Side-chain swaps in a nanobody against a NIPSNAP protein

The target is a NIPSNAP protein from Pseudomonadota, possibly a single domain of it. The site combines a helical stretch, the loop that follows it and neighbouring strands. All structures here are computed, and every gain, loss or tie is an estimate rather than a measurement.

Target sequence: MYVERCTYHCLPDRLPALLDRFRNDTLRLFEKHDFRPLGFFVTEFGQNRPELVYLLAWDSLDQRMAAWQAFRADPEWTVARKKSEEDGFLVDAMSNDILIPTDFSPIR

Starting nanobody, 125 residues: QVQLQESGGGLVQAGGSLRLSCAASGRTDGILVSGWFRQAPGKEREFVAAINWDGSKTKYVDSVKGRFTISRDNSKNTVYLEMNSLKPEDTAVYYCGASRLGIYALVKGIGIAYWGQGTQVTVSS

Predicted starting complex, target first:
């Protein structure tokens, strides 16, 4: 199993709008495209606040690639993204890391 | 706030059939996946079946494949479990669960936002 750590560095005061996009659109589109979320977190302390971090499970990197390509190509996503950013961008930086669980991880 | 109410449990002979219903009320607009779980005495609760919001995806535990069918009627906010060819080992309390995450998380029992109170199914030989 692979775990993808997705990190969104949110612009000032835009975190509520970003979380609303997840609640209203992104989680449904993730389920539509066979994404496997493990958890969603906001950074409580750190230099990169406001920040959203979430974890996705994958069986393979090919599965990951296909799922993200389908998600990005979905017109429902394009509409949701444009609507959420009518008052400006939400995120100024994002990163994705591919992790492998240790043998003592409860998620393996 | 969402309330889940199971119905349709009871006593049935081996080889018989039952249909469970899970009616949802309240603010259901964030629910992406619903499913059935069961717990036999002295056992951990186990996943039985799941269905996503538009019915396009279903999952079953191997021991019920070909015997159980999950379905939904969105006009009634209700999820059904049609149980055929019932065996004594299907005896359990059946719980309905609903998730705001995806079907993978529900199958793993992760992020179940709402649970029903359960309905007893007893299969006698």
């Amino acid at each position: 199993m692979y775990v993808e750590r997705c990190t969104y560095h949110c612009l000032p005061d835009r975190l509520p709008a970003l979380l609303d996009r997840f609640r209203n659109d992104t989680l449904r589109l993730f389920e539509k495209h066979d994404f496997r979320p493990l958890g969603f977190f906001v950074t409580e302390f750190g230099q990169n606040r406001p920040e959203l971090v979430y974890l996705l499970a994958w069986d393979s990197l090919d599965q990951r690639m296909a799922a993200w390509q389908a998600f990005r190509a979905d017109p429902e996503w394009t509409v949701a993204r444009k609507k959420s950013e009518e008052d400006g961008f939400l995120v100024d930086a994002m990163s994705n890391d591919i992790l492998i669980p240790t043998d003592f991880s409860p998620i393996r | 706030q969402v309330q889940l109410q199971e119905s349709g449990g009871g006593l049935v002979q081996a080889g018989g059939s039952l249909r469970l219903s899970c009616a949802a009320s309240g603010r259901t607009d964030g629910i992406l996946v619903s499913g059935w779980f069961r717990q036999a005495p002295g056992k951990e609760r186990e996943f039985v079946a799941a269905i996503n919001w538009d019915g396009s995806k279903t999952k079953y535990v191997d021991s019920v494949k070909g015997r159980f069918t999950i379905s939904r009627d969105n006009s009634k906010n209700t999820v059904y479990l049609e149980m055929n060819s019932l065996k004594p080992e299907d005896t359990a309390v059946y719980y309905c669960g609903a998730s705001r995450l995806g079907i993978y998380a529900l199958v793993k029992g992760i992020g179940i936002a709402y649970w029903g109170q359960g309905t007893q199914v007893t299969v006698s030989s």

Numbering runs sequentially along each chain and follows no antibody scheme. At the start, binder Leu32 (CDR1) rests against target Leu27 and Arg28. In CDR2, Asn52 hydrogen-bonds to target Glu31, while Lys57 bonds to that residue's backbone and forms salt bridges with target Glu31 and Asp34. In CDR3, Leu101 lies against target Leu27 and Phe40, and Tyr104 against target Arg36 and Ala57. Each candidate is made from the parent sequence, the best design so far, and compared with it. Swaps always name binder residues.

With Asn52→Ser, Trp53→Arg, Leu101→Phe and Tyr104→Arg in the binder, predicted affinity falls sharply. No reliable pose emerges. Three positions that grip the target change at once, so the loss cannot be assigned to any one.

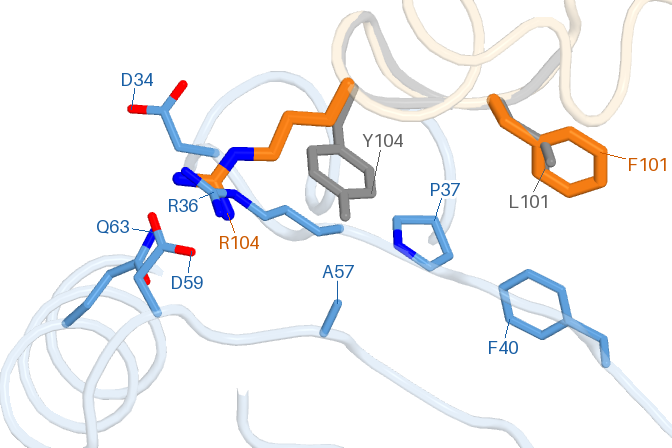
Tyr104→Arg and Leu101→Phe laid onto the parent's pose near target Arg36, Pro37, Phe40 and Ala57, with old side chains gray, new ones orange and target residues blue. In every panel, a dashed line is a polar contact in that particular model; some don't hold up in repeat predictions, and the text doesn't count them.

Following Asn52→Arg, Gly102→Leu, Ile103→Val and Tyr104→Phe, modelled binding is greatly reduced. Again the complex cannot be placed with confidence. Disturbing the hydrogen bond from Asn52 to target Glu31 may contribute, but no swap is tested alone.

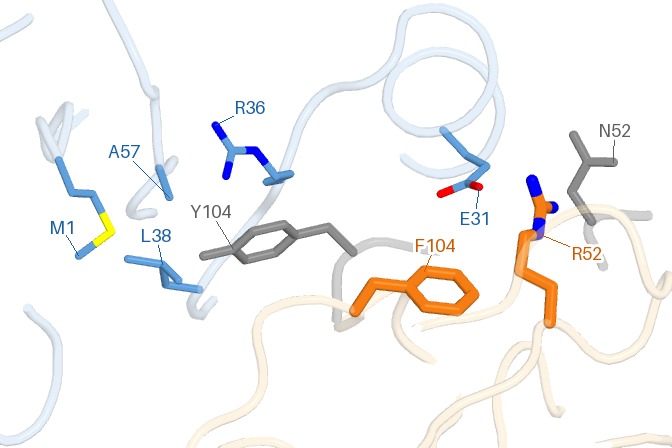
Tyr104→Phe and Asn52→Arg with target Glu31, Arg36, Leu38 and Ala57.

The Gly102→Asp swap compromises predicted affinity. Glycine only grazes target Glu31, and aspartate brushes Glu31, Phe35 and Arg36. The pose shifts: binder Trp53 gains hydrogen bonds and Leu32 reaches target Glu31, but Tyr104 leaves target Arg36 and Ala57, and Leu101 leaves target Leu27. An acid beside the target's glutamate may push CDR3 out of place.

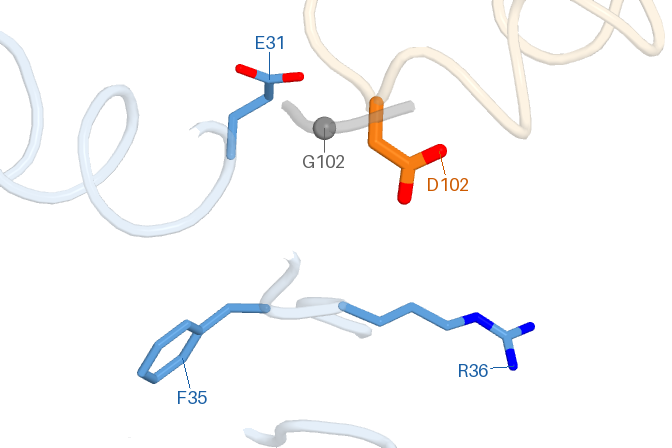
Gly102→Asp with target Glu31, Phe35 and Arg36.

Bearing Tyr104→Trp, the binder is predicted to bind more strongly. Tryptophan keeps the contacts with target Arg36 and Ala57 and adds Leu38, so its larger ring probably covers this patch more fully. Binder Leu32 gains target Glu31, while Leu101 loses target Leu27. This candidate becomes the parent sequence.

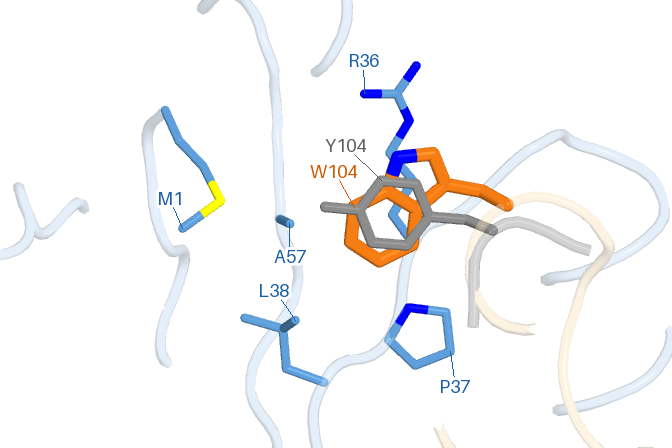
Tyr104→Trp with target Met1, Arg36, Leu38 and Ala57.

Between the parent sequence and a candidate with Arg100→Tyr, Gly102→Asp and Ile103→Leu, the better predicted binder is the parent, by far. Position 100 still just skims target Leu27, and position 103 loses its faint touch on target Glu31. Asp102, already unfavorable alone, again sits near that glutamate and is a plausible contributor.

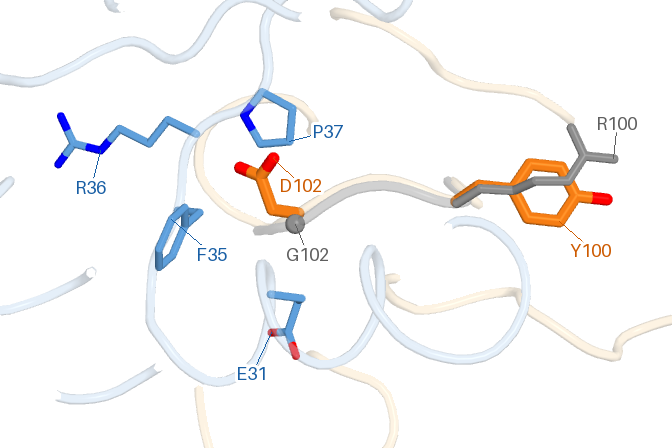
Gly102→Asp and Arg100→Tyr with target Glu31, Phe35, Arg36 and Pro37.

When Lys57→Trp, Arg100→Trp, Leu101→Ile and Ile110→Lys go in, computed affinity drops steeply. The pose is uncertain. In the parent, Lys57 bonds to the backbone of target Glu31 and Lys32 and pairs with Glu31 and Asp34. Tryptophan cannot form those salt bridges, though the other swaps may also matter.

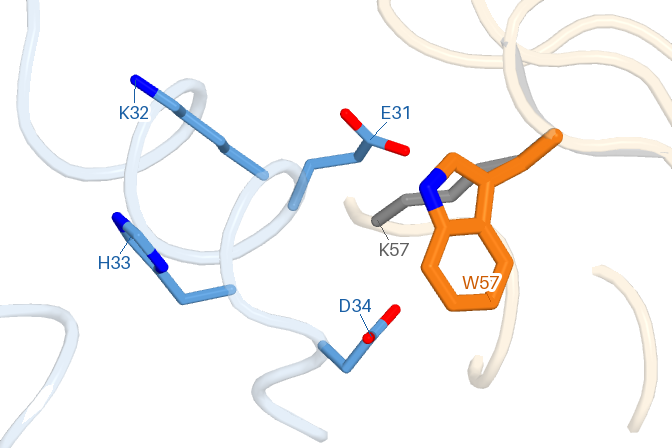
Lys57→Trp laid onto the parent's pose beside target Glu31, Lys32 and Asp34.

After Leu101→Lys, predicted binding is much reduced. The parent's leucine sits against target Pro37, whereas the lysine candidate has no dependable pose. A charge is probably hard to accommodate on this nonpolar surface.

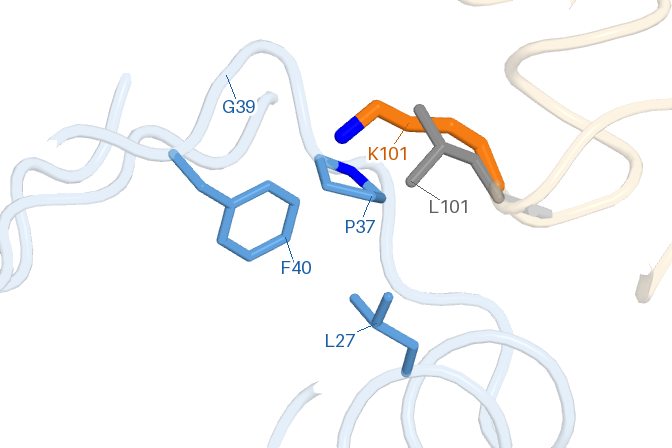
Leu101→Lys laid onto the parent's pose near target Leu27, Pro37 and Phe40.

Together, Asp29→Ser, Val33→Ala and Arg100→Pro leave predicted affinity about the same. Position 29 stays clear of the target, and position 100 remains marginal. Position 33 gives up its contact with target Glu31, and Lys57 its bond to the backbone of target Lys32, while Leu101 gains target Leu27 and Phe40. These changes may cancel, and the parent stays.

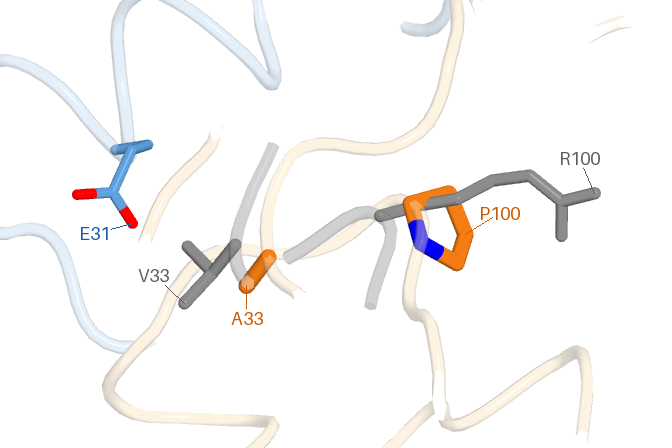
Arg100→Pro and Val33→Ala with target Glu31.

Carrying Leu32→His, the binder is expected to bind less strongly. Histidine meets the same target residues, Leu27, Arg28 and Glu31, so the contacts alone do not explain the loss. A polar ring may suit this helix face less well than leucine does.

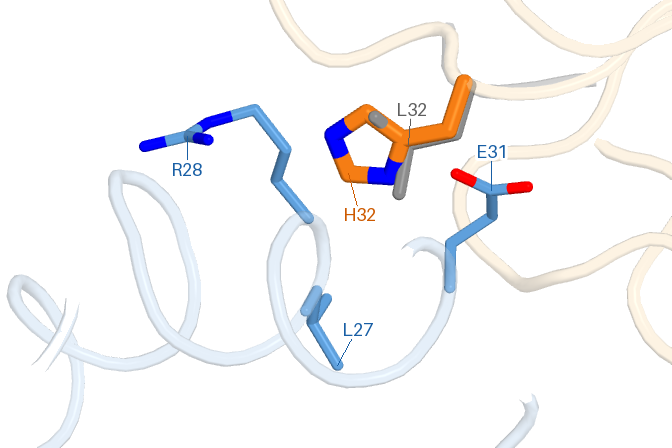
Leu32→His with target Leu27, Arg28 and Glu31.

Of the parent sequence and the Leu101→Ser candidate, the stronger modelled binder is the parent. Serine hardly reaches target Pro37, which leucine covers. Binder Trp53 and Ile103 gain contacts, while Leu32 and Lys57 lose some. Taken with the lysine result, this suggests that position 101 needs nonpolar bulk.

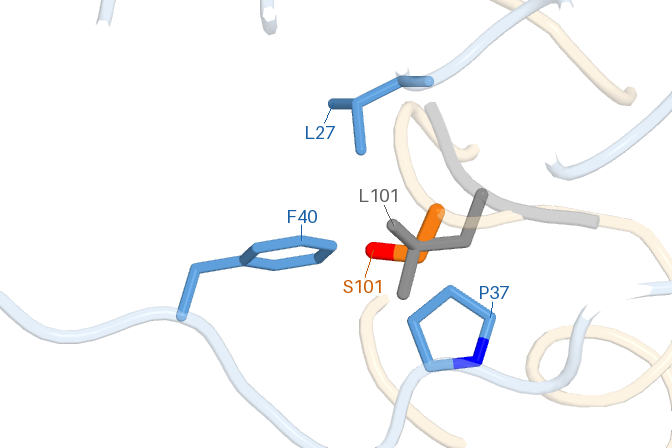
Leu101→Ser with target Leu27, Pro37 and Phe40.

With Val33→Ile, Lys57→Arg and Gly102→Ala, predicted affinity falls a long way. Ile33 stays against target Glu31, and Ala102 presses on target Glu31 and Pro37. Arginine preserves the salt bridges to target Glu31 and Asp34 but loses lysine's backbone hydrogen bonds. Charge alone may not suffice there, although this candidate cannot separate the causes.

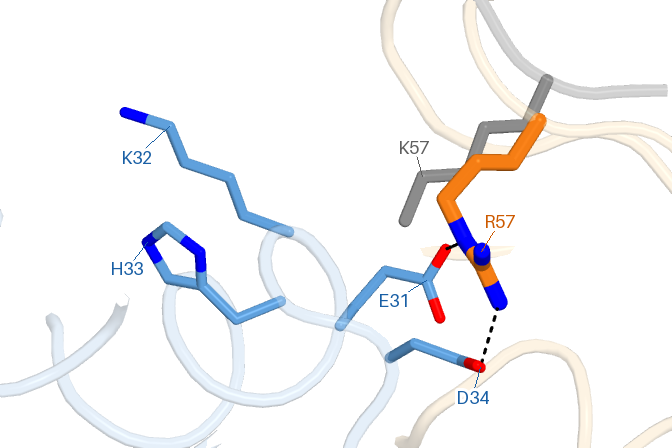
Lys57→Arg with target Glu31, Lys32 and Asp34.

Following Val33→Ile, Arg100→Lys and Gly102→Asp, computed binding is far weaker. Position 33 keeps its contact with target Glu31, and position 100 drifts away from target Leu27. Asp102 once more grazes the target from Glu31 to Pro37, consistent with an acid being unwelcome here.

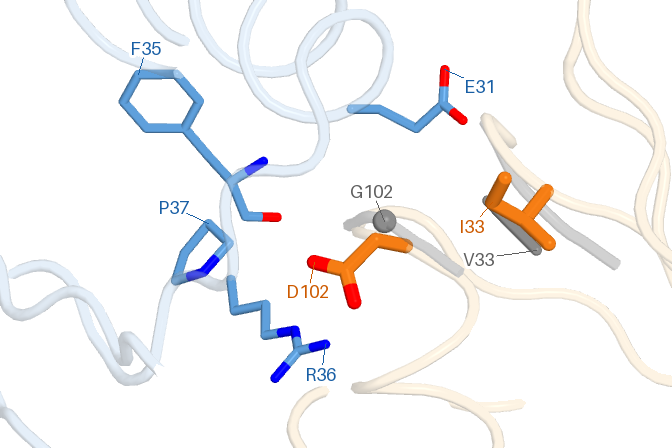
Gly102→Asp and Val33→Ile with target Glu31, Phe35, Arg36 and Pro37.

The combination of Leu32→Tyr, Asn52→Ser, Arg100→Tyr and Ala105→Leu severely compromises predicted affinity. Tyr32 bonds to the backbone of target Arg23, and Leu105 reaches target Leu38. However, position 32 lets go of target Glu31, and the shorter Ser52 no longer hydrogen-bonds to it. The looser hold on that glutamate may outweigh the additions.

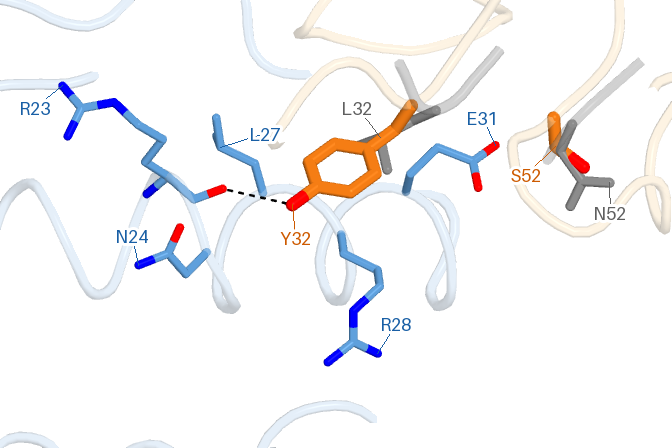
Leu32→Tyr and Asn52→Ser with target Arg23, Leu27, Arg28 and Glu31.

Bearing Trp53→Arg, Gly102→Ser and Lys108→Arg, the binder is predicted to bind more strongly. The contacts offer little explanation. Where tryptophan skimmed target Arg28 and Glu31, Arg53 brings a like charge close to Arg28. Ser102 lightly touches target Phe35, Arg36 and Pro37 instead of Glu31, and binder position 108 has no lasting contact. All three swaps pass into the parent sequence.

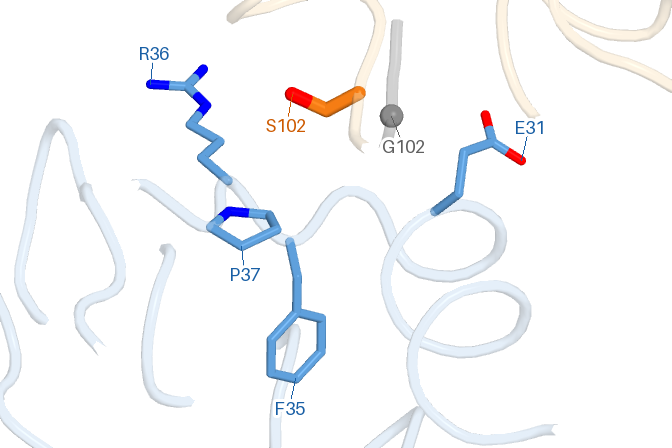
Gly102→Ser with target Glu31, Phe35, Arg36 and Pro37.

Between this parent and a candidate with Arg100→Pro, Ser102→Gly, Trp104→Phe and Leu106→Ile, the predictions strongly prefer the parent. Phenylalanine keeps target Arg36, Leu38 and Ala57 but misses Met1, which tryptophan reaches in this parent. Position 102 returns to grazing target Glu31, and Lys57 loses its bond to the backbone of target Lys32. The smaller ring is one possible cause.

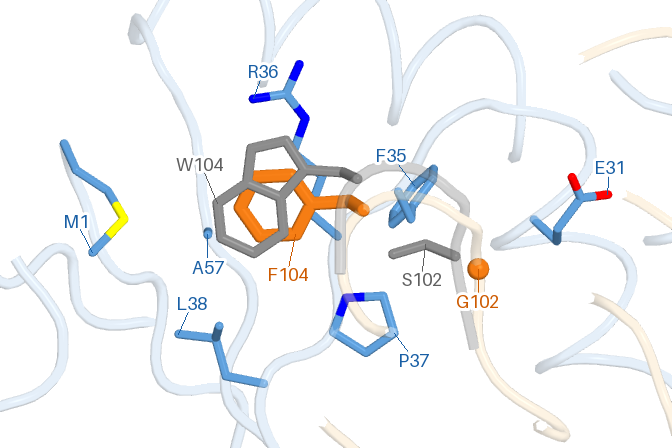
Trp104→Phe and Ser102→Gly with target Met1, Glu31, Arg36, Leu38 and Ala57.

When Leu32→Asn, Val33→Gly, Asn52→Ser and Arg100→Gly are introduced, modelled affinity falls sharply. Asn32 retains only target Leu27, losing Arg28 and Glu31. Ser52 touches target Glu31 without a hydrogen bond, and Lys57 loses its salt bridge to it. Much of the grip on the helix goes, which probably outweighs new contacts elsewhere.

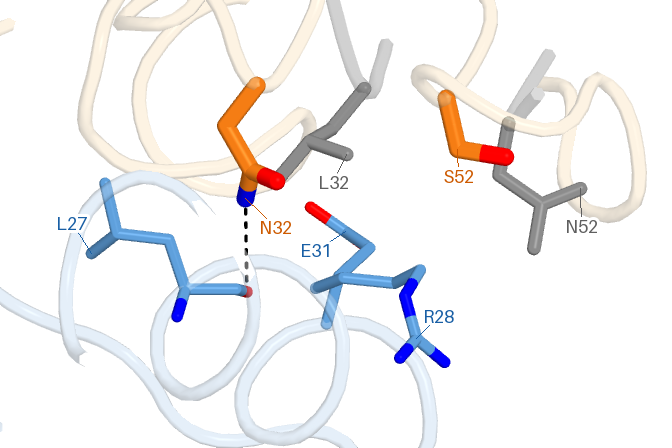
Leu32→Asn and Asn52→Ser with target Leu27, Arg28 and Glu31.

After Val33→Ala, Ser34→Thr, Ser56→Asn and Ala105→Ser, predicted binding is enhanced. Ala33, Thr34 and Asn56 make no lasting target contact, and Ser105 just brushes target Pro37. Binder Asp54 even comes close to the like-charged target Glu31. The contacts do not account for the gain, which might reflect loop shape. This candidate becomes the parent sequence.

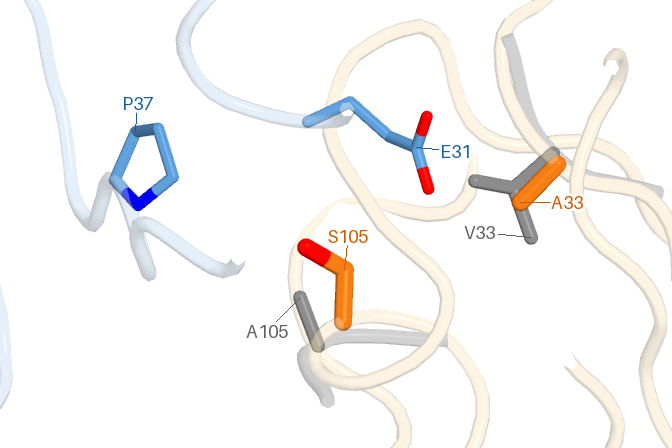
Val33→Ala and Ala105→Ser with target Glu31 and Pro37.

The swaps Asn52→Trp, Ser102→Ala and Arg108→Thr greatly lower predicted affinity. Tryptophan spreads over target Leu27, Arg28 and Glu31 but lacks asparagine's hydrogen bond. Ala102 settles on target Pro37, and Thr108 is out of contact. The pose shifts and binder Leu32 loses target Arg28 and Glu31, suggesting that the large ring crowds it out.

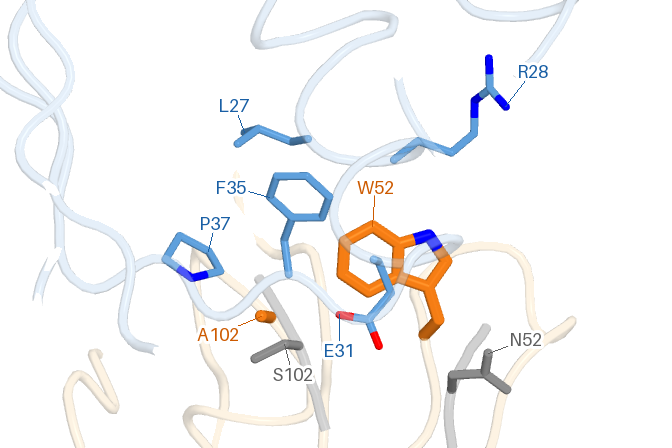
Asn52→Trp and Ser102→Ala with target Leu27, Arg28, Glu31 and Pro37.

The best design overall carries Val33→Ala, Ser34→Thr, Trp53→Arg, Ser56→Asn, Gly102→Ser, Tyr104→Trp, Ala105→Ser and Lys108→Arg. It is predicted to bind far better than the start, with a confidently modelled interface.

Final sequence: QVQLQESGGGLVQAGGSLRLSCAASGRTDGILATGWFRQAPGKEREFVAAINRDGNKTKYVDSVKGRFTISRDNSKNTVYLEMNSLKPEDTAVYYCGASRLSIWSLVRGIGIAYWGQGTQVTVSS

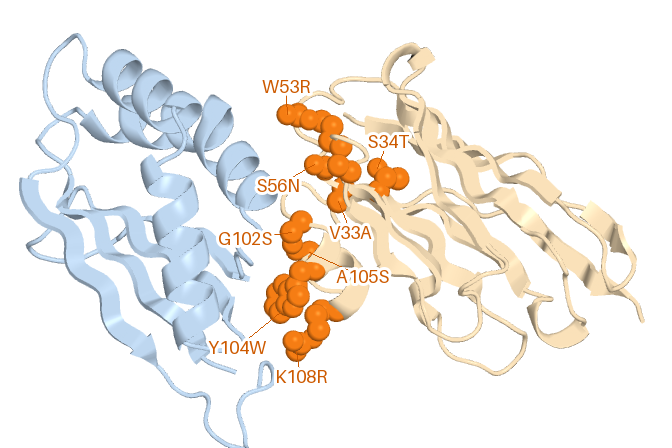
The final complex, with the target pale blue, the binder pale orange and side chains that differ from the start as orange spheres.

For this target, the predictions favor a polar grip on the helix and loop alongside nonpolar packing. Binder Asn52 hydrogen-bonds to target Glu31, while Lys57 pairs with target Glu31 and Asp34 and bonds to the neighbouring backbone. Every candidate replacing either fares much worse, though always with other swaps present. Single swaps give firmer support to leucine at 32, against target Leu27, Arg28 and Glu31; leucine at 101, against target Leu27, Pro37 and Phe40; and tryptophan at 104, over target Arg36, Leu38 and Ala57. Small, neutral serine is compatible with position 102. The predictions argue against aspartate there, histidine at 32, and lysine or serine at 101, and they give no reason to trade the main contacts for extra ones at the edges.